Client: The target is a DUF3887 domain-containing protein from an unclassified Geomicrobium, and its site spans helices, strands and loops. Its sequence: MKHWVLIGIVTSLLLTGCQEQGSVNLSEAERFIDRMQSGEFKEAAEQISVDLKAHISPELIEDAWVTANERYGNVLQYDYVNTKFEDGFETIYFHGTVTDMQRLVSVSFNEQDDVIGFHFTHEE

The starting antibody Fv, numbered sequentially along each chain: VH: EVQLVESGGGLVQPGRSLTLSCGASGFTFILSNMHWVRQAPGKGLEWVSGISSVIQTKGYADSVKGRFIISRDNAKNSLYLHMRSLTAEDTALYYCAKELYPFFVSGFELAYWGQGTLVTVSS VL: QSVLTQPPSVSAAPGQKVAISCSGSTSNIRVHEVSWYQQFPGTAPKLLLYDNSKRPSGIPDRFSGSKSGTSATLGITGLQTGDEAVYFCSTPEYPGFKVLFGGGTKLTVL

Folding the sequences together gives this model.
């Protein structure tokens, strides 16, 4: 499992010339956030890995999004920050512009390029 | 209803190892962030370790880092704490705890607690 | 290395009010939400407040919370003898994945 992460990173860096360096799922991460912001929770749920979909309904995703926005403020805009590869997972970080502050928003992907995580956190 | 049942505590000699288990039921375990918190006799609470749901990101208190390993088995709805190189300072009641929010939201609010399992490290 | 500091004890008469402080730093309370736990002798801790001031179901509104700067406060009004317990604050430590508890405050209702 861990070895395929390293292979993915090297391949992406060599093949992408003038594009998002080291990011495999940037467009999918942006799509996921856009769907969440637009209330398209059914569509966002379709991006989630098959194994997790059995436990996650669109209603659960909606509740999580509402809870996160109540807790951290509404995400008005977001800008790419960086991408980390760790233990076979790709995590893509954004600055989310909320009310009077910025927060980090992240979307994480497995080796099959499915969403397996979404988090709000304080900027480090 | 959420239930967390710790086991594996007991009397051990300094320098030895011990593995604690926490059996979970009444919620979707794979979606929950889980923690170990300990309390020495007559003392306050000390966070020991945590593990996130899907990605399994692991955190450790400085006092146990390098000696303790947290893990989970989602097929068995079980949380573990493998403790090595135990000392008298590790003597405590060890609680298993579940965060309030599942998946996506991590606030570190420990809404559900087990009864604890006692670990005594003594010669 | 960071510590959440609480007074070791507080006391007041039935019907009065108390405030229990929790002092932290810019790496914890300032940037994270605070939770509070109530622990009676011989029992597991119970979540009393979360997200600085929110009450779980079953917690009466005479328990309140606030946060300002690097400090948090638990307020209890209309004190009852059944409120005698140890109260702990908790919040994450930035950066990384670490959680702090305060040392606990023993409330005595005289």
């Amino acid at each position: 499992m861990k070895h395929w992460v390293l292979i993915g990173i090297v391949t992406s860096l060599l093949l992408t010339g003038c594009q998002e360096q080291g990011s495999v799922n940037l467009s999918e991460a942006e799509r996921f956030i856009d769907r969440m912001q637009s209330g398209e929770f059914k569509e966002a749920a379709e991006q989630i890995s098959v194994d997790l979909k059995a436990h996650i309904s669109p209603e659960l995703i909606e509740d999580a999004w509402v809870t996160a926005n109540e807790r951290y403020g509404n995400v008005l805009q977001y800008d790419y920050v960086n991408t980390k590869f760790e233990d076979g997972f790709e995590t893509i970080y954004f600055h989310g512009t909320v009310t009077d502050m910025q927060r980090l928003v992240s979307v994480s992907f497995n080796e099959q390029d499915d969403v397996i995580g979404f988090h709000f956190t304080h900027e480090e | 209803e959420v239930q967390l049942v710790e086991s594996g505590g007991g009397l051990v000699q300094p320098g030895r190892s011990l593995t604690l288990s926490c059996g979970a039921s009444g919620f979707t375990f794979i979606l929950s962030n889980m923690h170990w918190v300990r309390q020495a006799p007559g003392k306050g609470l000390e966070w020991v370790s945590g593990i996130s749901s899907v990605i399994q990101t692991k955190g450790y208190a400085d006092s146990v880092k390098g000696r303790f390993i947290i893990s989970r088995d989602n097929a068995k709805n079980s949380l573990y704490l493998h403790m090595r190189s135990l000392t008298a300072e590790d003597t405590a009641l060890y609680y298993c705890a579940k965060e309030l929010y599942p998946f996506f939201v991590s606030g570190f609010e420990l809404a559900y607690w087990g009864q604890g399992t006692l670990v005594t490290v003594s010669s | 290395q960071s510590v959440l500091t609480q007074p070791p004890s507080v006391s007041a008469a039935p019907g009065q009010k108390v405030a229990i402080s929790c002092s932290g730093s810019t790496s914890n309370i300032r940037v994270h939400e605070v939770s509070w736990y109530q622990q009676f002798p011989g029992t597991a801790p119970k979540l009393l407040l979360y997200d600085n001031s929110k009450r779980p179901s079953g917690i009466p509104d005479r328990f309140s919370g606030s946060k300002s700067g690097t400090s948090a406060t638990l307020g209890i009004t209309g004190l009852q003898t059944g409120d005698e317990a140890v109260y702990f604050c908790s919040t994450p430590e930035y950066p990384g994945f670490k959680v702090l508890f305060g040392g606990g405050t023993k409330l005595t209702v005289l």

Consultant: Every structure and binding effect here is computed, not measured.

Client: Do heavy-chain F104H and E109K with light-chain D51Y make the binder less effective?

Consultant: Heavy-chain Phe104 sits against target Phe32, Ile61, Ala64 and Phe118, while both acids form salt bridges with target Arg71. The variant is predicted to be far less effective, so the start remains the running best. No reliable pose emerges. Burying a polar ring and losing both bridges probably hurt.

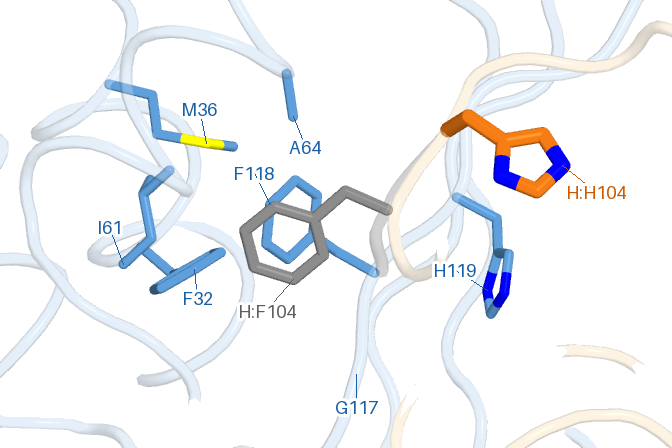
Heavy-chain F104H near target Phe32, Ile61 and Phe118, with the old side chain gray, the new orange and target residues blue. The close-ups each come from a single predicted structure, whose polar contacts are dashed; the text follows the consensus of the predictions, so the two can differ.

Client: After heavy-chain I30M and V105F, how does binding compare?

Consultant: Ile30 touches target Leu52 and His55; Val105 touches target Ala64 and Thr67. Predicted binding is comparable, and neither substitution is kept. Met30 loses target Leu52 while Phe105 adds target Ala68 and Tyr72, perhaps an even trade.

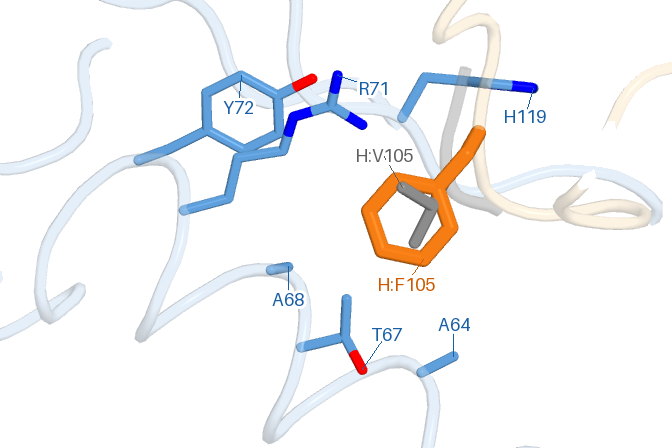
Heavy-chain V105F near target Ala64, Thr67, Ala68 and Tyr72.

Client: What do heavy-chain I55L, F103L and V105I do to the complex?

Consultant: Ile55 in CDR-H2 meets target Phe89. In CDR-H3, Phe103 meets target Ile56, Ile116 and Gly117, and Val105 target Ala64 and Thr67. The modelled complex strengthens greatly and becomes the running best.

The pose shifts: Leu55 adds target Ile116, Leu103 lies against target Ile56, Leu60 and Ala64, and Ile105 against target Thr67, Ala68, Arg71 and Tyr72. Heavy-chain Phe104 gains target Trp65, and light-chain Glu33 bridges to target Arg103. These aliphatic shapes seem to suit the largely nonpolar surface, though none can be credited alone.

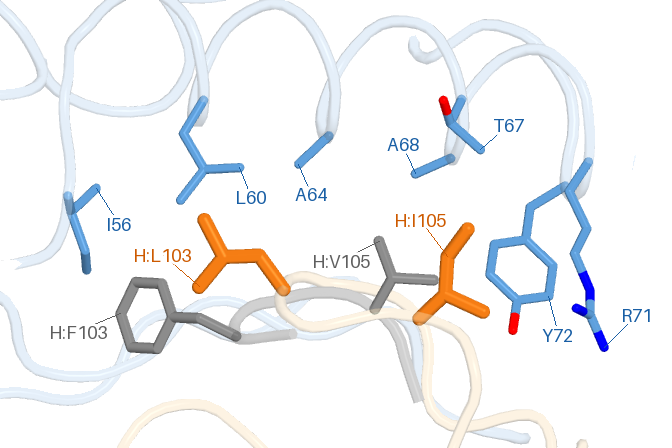
Heavy-chain V105I and F103L near target Ile56, Leu60, Ala68 and Tyr72.

Client: I'm considering ordering heavy-chain L55I and I105V with light-chain P95S. Better or worse?

Consultant: Leu55 and Ile105 make the contacts just described; Pro95 has no lasting partner. Predicted binding is far worse. In a shifted pose, Ile55 only grazes the target, Val105 loses target Thr67, and the bridge to target Arg103 goes. This suggests that side-chain branching and length matter, although the proline may too.

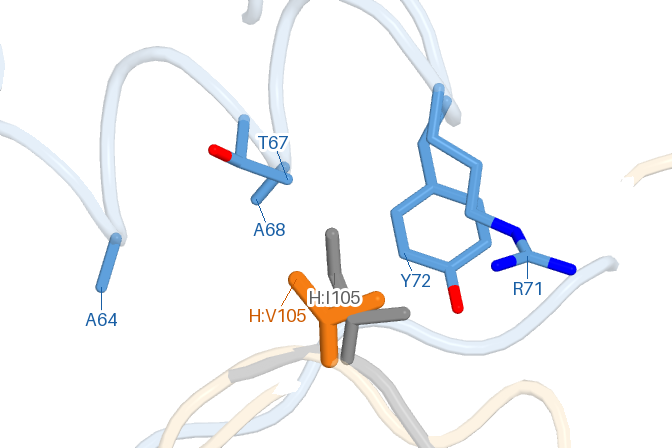
Heavy-chain I105V near target Thr67, Ala68 and Tyr72.

Client: How do heavy-chain G107S and light-chain P95G affect recognition?

Consultant: Gly107 grazes target Arg71, and Pro95 has no stable contact. Predicted recognition improves, so both substitutions join the running best. The pose moves, but neither position gains a partner. Altered loop flexibility is one possible explanation.

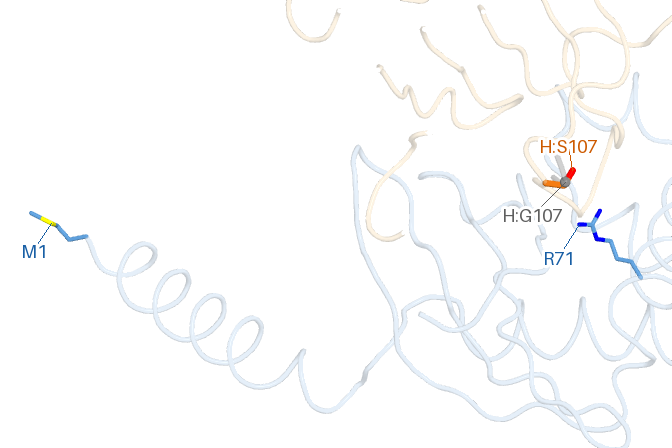
Heavy-chain G107S near target Arg71.

Client: Estimate whether light-chain V31I and G96E improve, impair or maintain binding.

Consultant: Val31 brushes target His122, while Gly96 holds nothing steadily. They are predicted to impair it. The pose shifts, and Ile31 rests on target His122 with a backbone hydrogen bond; Glu96 finds no partner. Those contacts don't explain the loss.

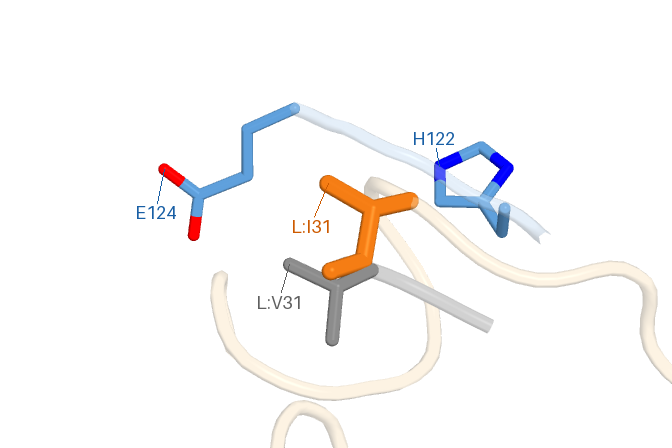
Light-chain V31I near target His122 and Glu124.

Client: Do heavy-chain L31F, L103R and S107A make the binder less effective?

Consultant: Leu31 contacts target His55 and Ile56, Leu103 covers target Ile56, Leu60 and Ala64, and Ser107 skims target Arg71. Yes, far less effective by prediction. The pose is uncertain, but placing charged arginine on a nonpolar patch is a plausible cause.

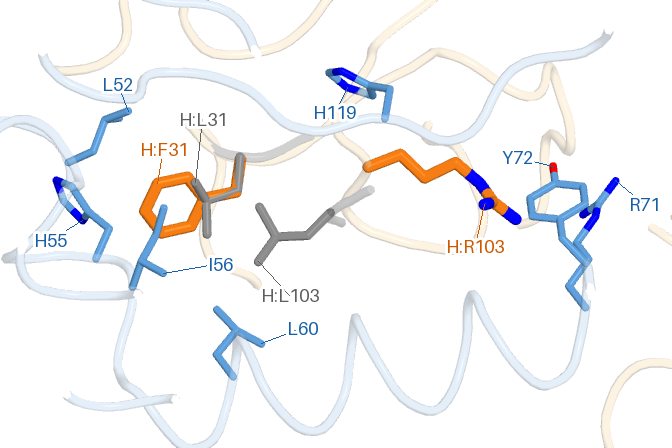
Heavy-chain L31F and L103R, overlaid on the earlier pose, near target His55, Ile56 and Leu60.

Client: How does heavy-chain S106T with light-chain V31I compare with the running best?

Consultant: Ser106 lightly touches target His119, as Val31 does target His122. It is predicted to bind worse. Thr106 keeps its faint contact and Ile31 has no steady one, too little change to show why.

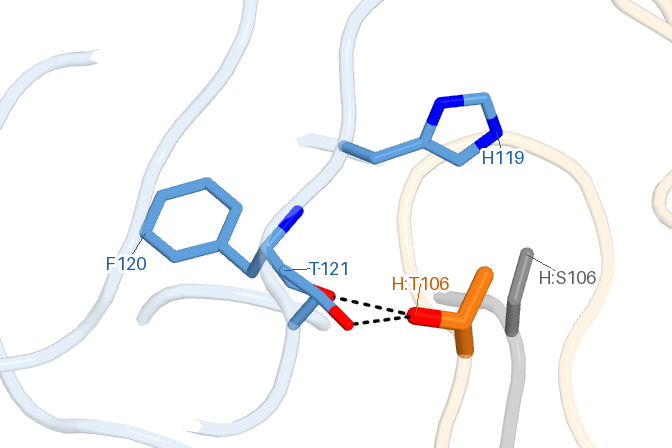
Heavy-chain S106T near target His119.

Client: What happens to the complex with heavy-chain L31D and V54I plus light-chain Y94H?

Consultant: Leu31 lies against target His55 and Ile56, Val54 against target Leu52, and Tyr94 against target Glu124. The modelled complex weakens greatly. Asp31 merely grazes target Leu60, Ile54 moves to target Ile116, and His94 retains its partner. Heavy-chain Thr28 and Phe104 lose target His55 and Trp65, respectively. Aspartate probably cannot replace leucine's nonpolar packing, though this step doesn't isolate it.

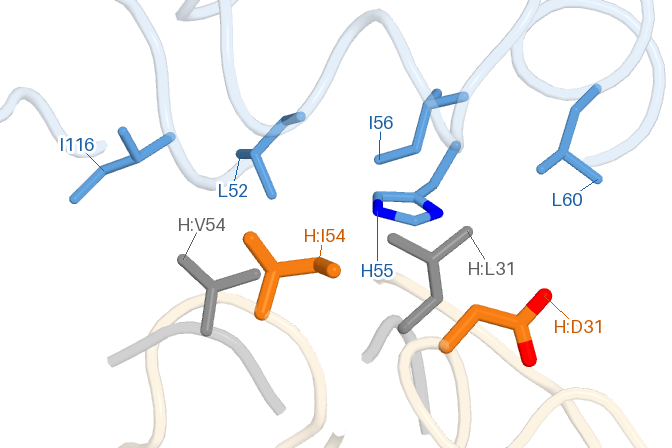
Heavy-chain V54I and L31D near target Leu52, His55, Ile56 and Ile116.

Client: If I order heavy-chain S53G with S106T, should I expect better or worse binding?

Consultant: Ser53 has no regular partner, and Ser106 skims target His119. Neither: predicted binding is about the same, and the running best stands. Their contacts are unchanged, suggesting that these peripheral positions accept small changes.

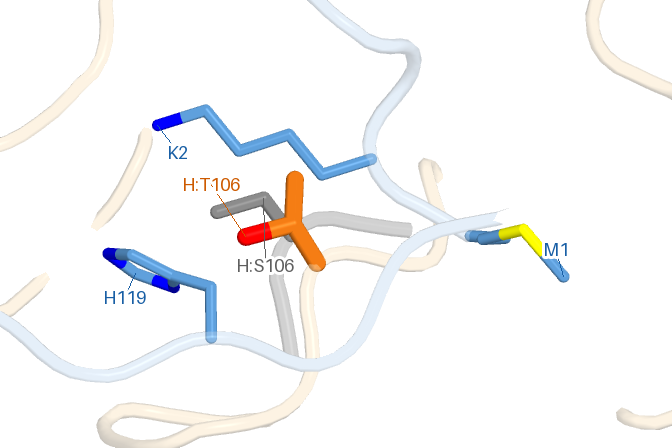
Heavy-chain S106T near target His119.

Client: Help me understand how heavy-chain L55W, F104M and E109R affect recognition.

Consultant: Leu55 touches target Phe89 and Ile116, and Glu109 pairs with target Arg71. Phe104 nestles among target Met36, Ile61, Ala64, Trp65 and Phe118, its backbone hydrogen-bonded to that of target Phe120. Predicted recognition suffers badly, with no dependable pose. Added bulk, the missing ring and repulsion between arginines could each contribute.

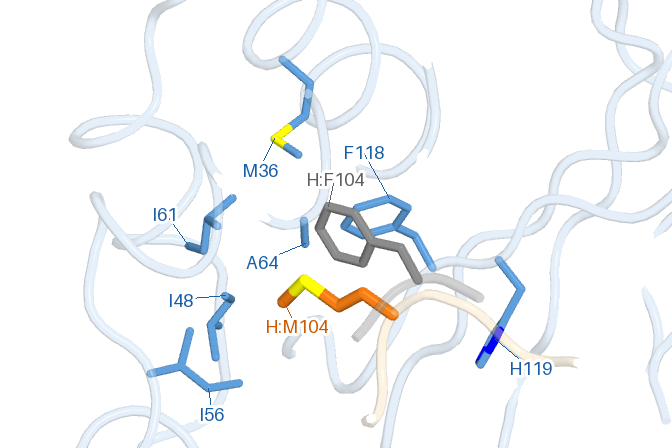
Heavy-chain F104M near target Met36, Ile61, Ala64 and Phe118.

Client: What is your estimate for light-chain V31I with P92A?

Consultant: Val31 just reaches target His122; Pro92 makes no consistent contact. The pair is expected to impair binding. Contacts stay alike, so perhaps the proline supports the shape of CDR-L3.

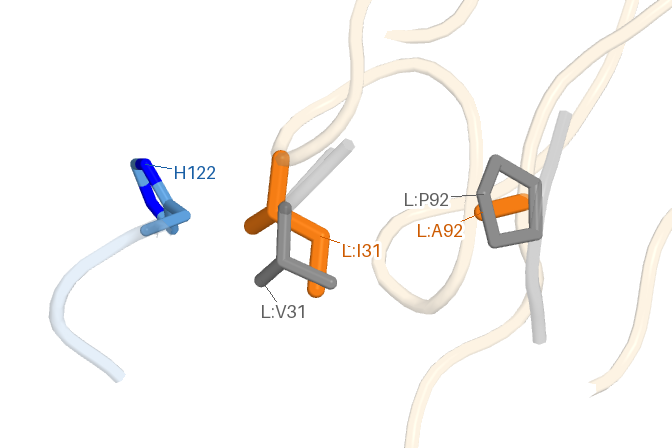
Light-chain V31I and P92A with target His122.

Client: Do heavy-chain F104W and light-chain G95S reduce effectiveness?

Consultant: Phe104 fills its hydrophobic pocket, and Gly95 has no steady partner. Yes, predicted binding drops. In a shifted pose, Trp104 meets target Phe32, Phe118 and His119, with a backbone hydrogen bond to the last, but leaves target Ile61, Ala64 and Trp65. Ser95 stays unengaged. The larger ring may fit poorly, though the serine could share responsibility.

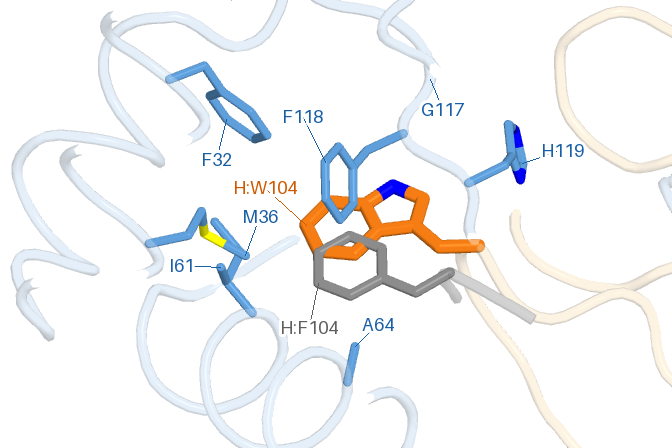
Heavy-chain F104W near target Phe32, Phe118 and His119.

Client: Following heavy-chain T28H and L31Y with light-chain K54H, how does the binder compare?

Consultant: Thr28 and Leu31 share target His55, Leu31 also meets target Ile56, and Lys54 brushes target Glu70 and Arg71. It is predicted to bind far worse. Without a trustworthy pose, crowding by two new rings in CDR-H1 is only a guess.

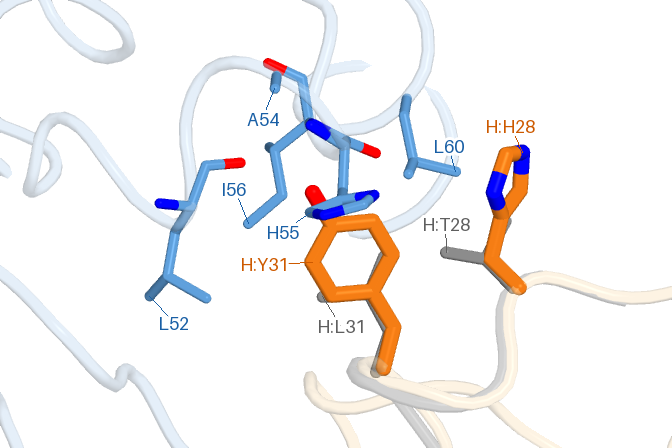
Heavy-chain L31Y and T28H, overlaid on the earlier pose, near target His55 and Ile56.

Client: What do heavy-chain I30V and L31I with light-chain H32T do to the complex?

Consultant: Ile30 touches target Leu52 and His55, Leu31 target His55 and Ile56, and His32 target His122. The complex is computed to be much weaker. Val30 loses target Leu52, Ile31 loses target His55, and Thr32 keeps its partner. Heavy-chain Leu103 trades target Ala64 for a backbone hydrogen bond to target His119. New light-chain packing on target Arg71 and His122 apparently cannot offset the looser CDR-H1 fit.

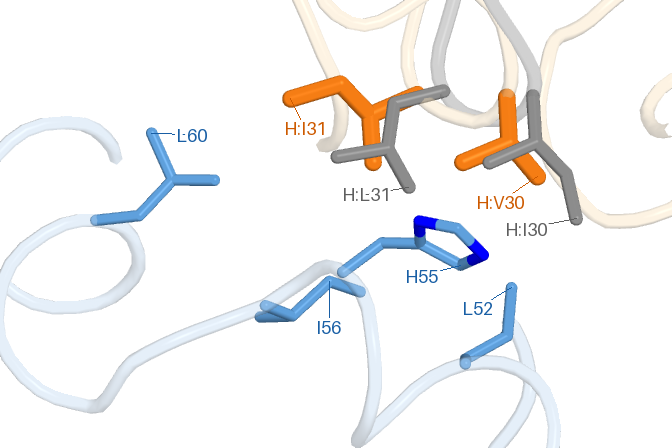
Heavy-chain L31I and I30V near target Leu52, His55 and Ile56.

Client: Would light-chain V31I with Y94T be a better or worse order?

Consultant: Val31 grazes target His122, and Tyr94 leans on target Glu124. Predicted binding is about the same, so neither is kept. Ile31 gains packing and a backbone hydrogen bond with target His122. Thr94 still meets target Glu124, so a ring may be unnecessary there.

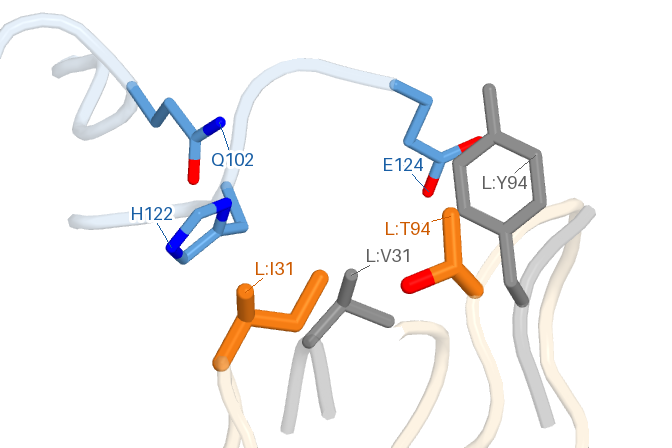
Light-chain V31I and Y94T near target His122 and Glu124.

Client: How does recognition respond to heavy-chain S106I with light-chain H32Y and G95S?

Consultant: Ser106 skims target His119, His32 rests on target His122, and Gly95 lacks a partner. Predicted recognition suffers greatly. Ile106 now packs against target His119, which also gains a backbone hydrogen bond from heavy-chain Leu103. Tyr32 keeps its contact and Ser95 makes none, leaving the drop unexplained.

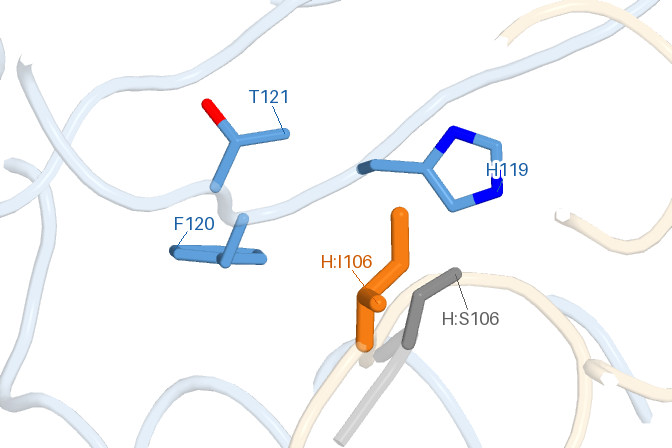
Heavy-chain S106I near target His119 and Phe120.

Client: Which design is best overall?

Consultant: The one carrying heavy-chain I55L, F103L, V105I and G107S with light-chain P95G. It is predicted to bind far better than the start, with moderate confidence in the interface. Its sequence: VH: EVQLVESGGGLVQPGRSLTLSCGASGFTFILSNMHWVRQAPGKGLEWVSGISSVLQTKGYADSVKGRFIISRDNAKNSLYLHMRSLTAEDTALYYCAKELYPLFISSFELAYWGQGTLVTVSS VL: QSVLTQPPSVSAAPGQKVAISCSGSTSNIRVHEVSWYQQFPGTAPKLLLYDNSKRPSGIPDRFSGSKSGTSATLGITGLQTGDEAVYFCSTPEYGGFKVLFGGGTKLTVL

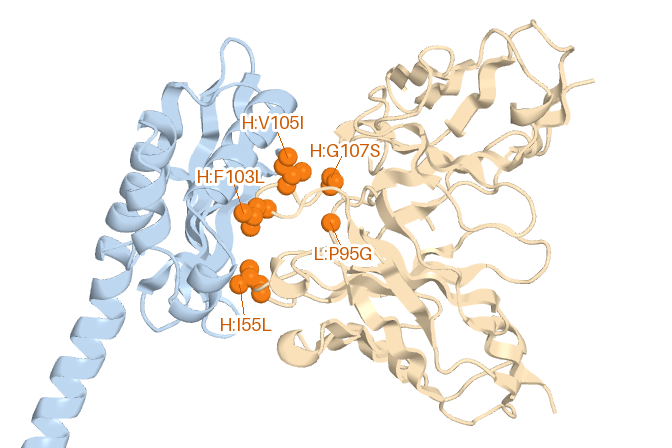
The final complex, with the target pale blue, the binder pale orange and side chains that differ from the start as orange spheres.

Client: What does this target want from a binder?

Consultant: The predictions favor a closely fitted hydrophobic core from the heavy chain: Phe104 in the pocket, Leu103 and Ile105 along the helical face, Leu55 against target Phe89 and Ile116, and Ile30 and Leu31 around target His55. They also favor acids around target Arg71, supplied by heavy-chain Glu109 and light-chain Glu33 and Asp51. Heavy-chain Ser107 and light-chain Gly95 help as a pair despite minimal contact.

Because substitutions come in groups, individual blame is tentative. Still, the predictions argue against charges on the nonpolar patch, positive residues facing target Arg71, and replacing heavy-chain Leu31 or Phe104, even with similar side chains. Extra contacts with target His119 or His122 do not by themselves signal better predicted binding.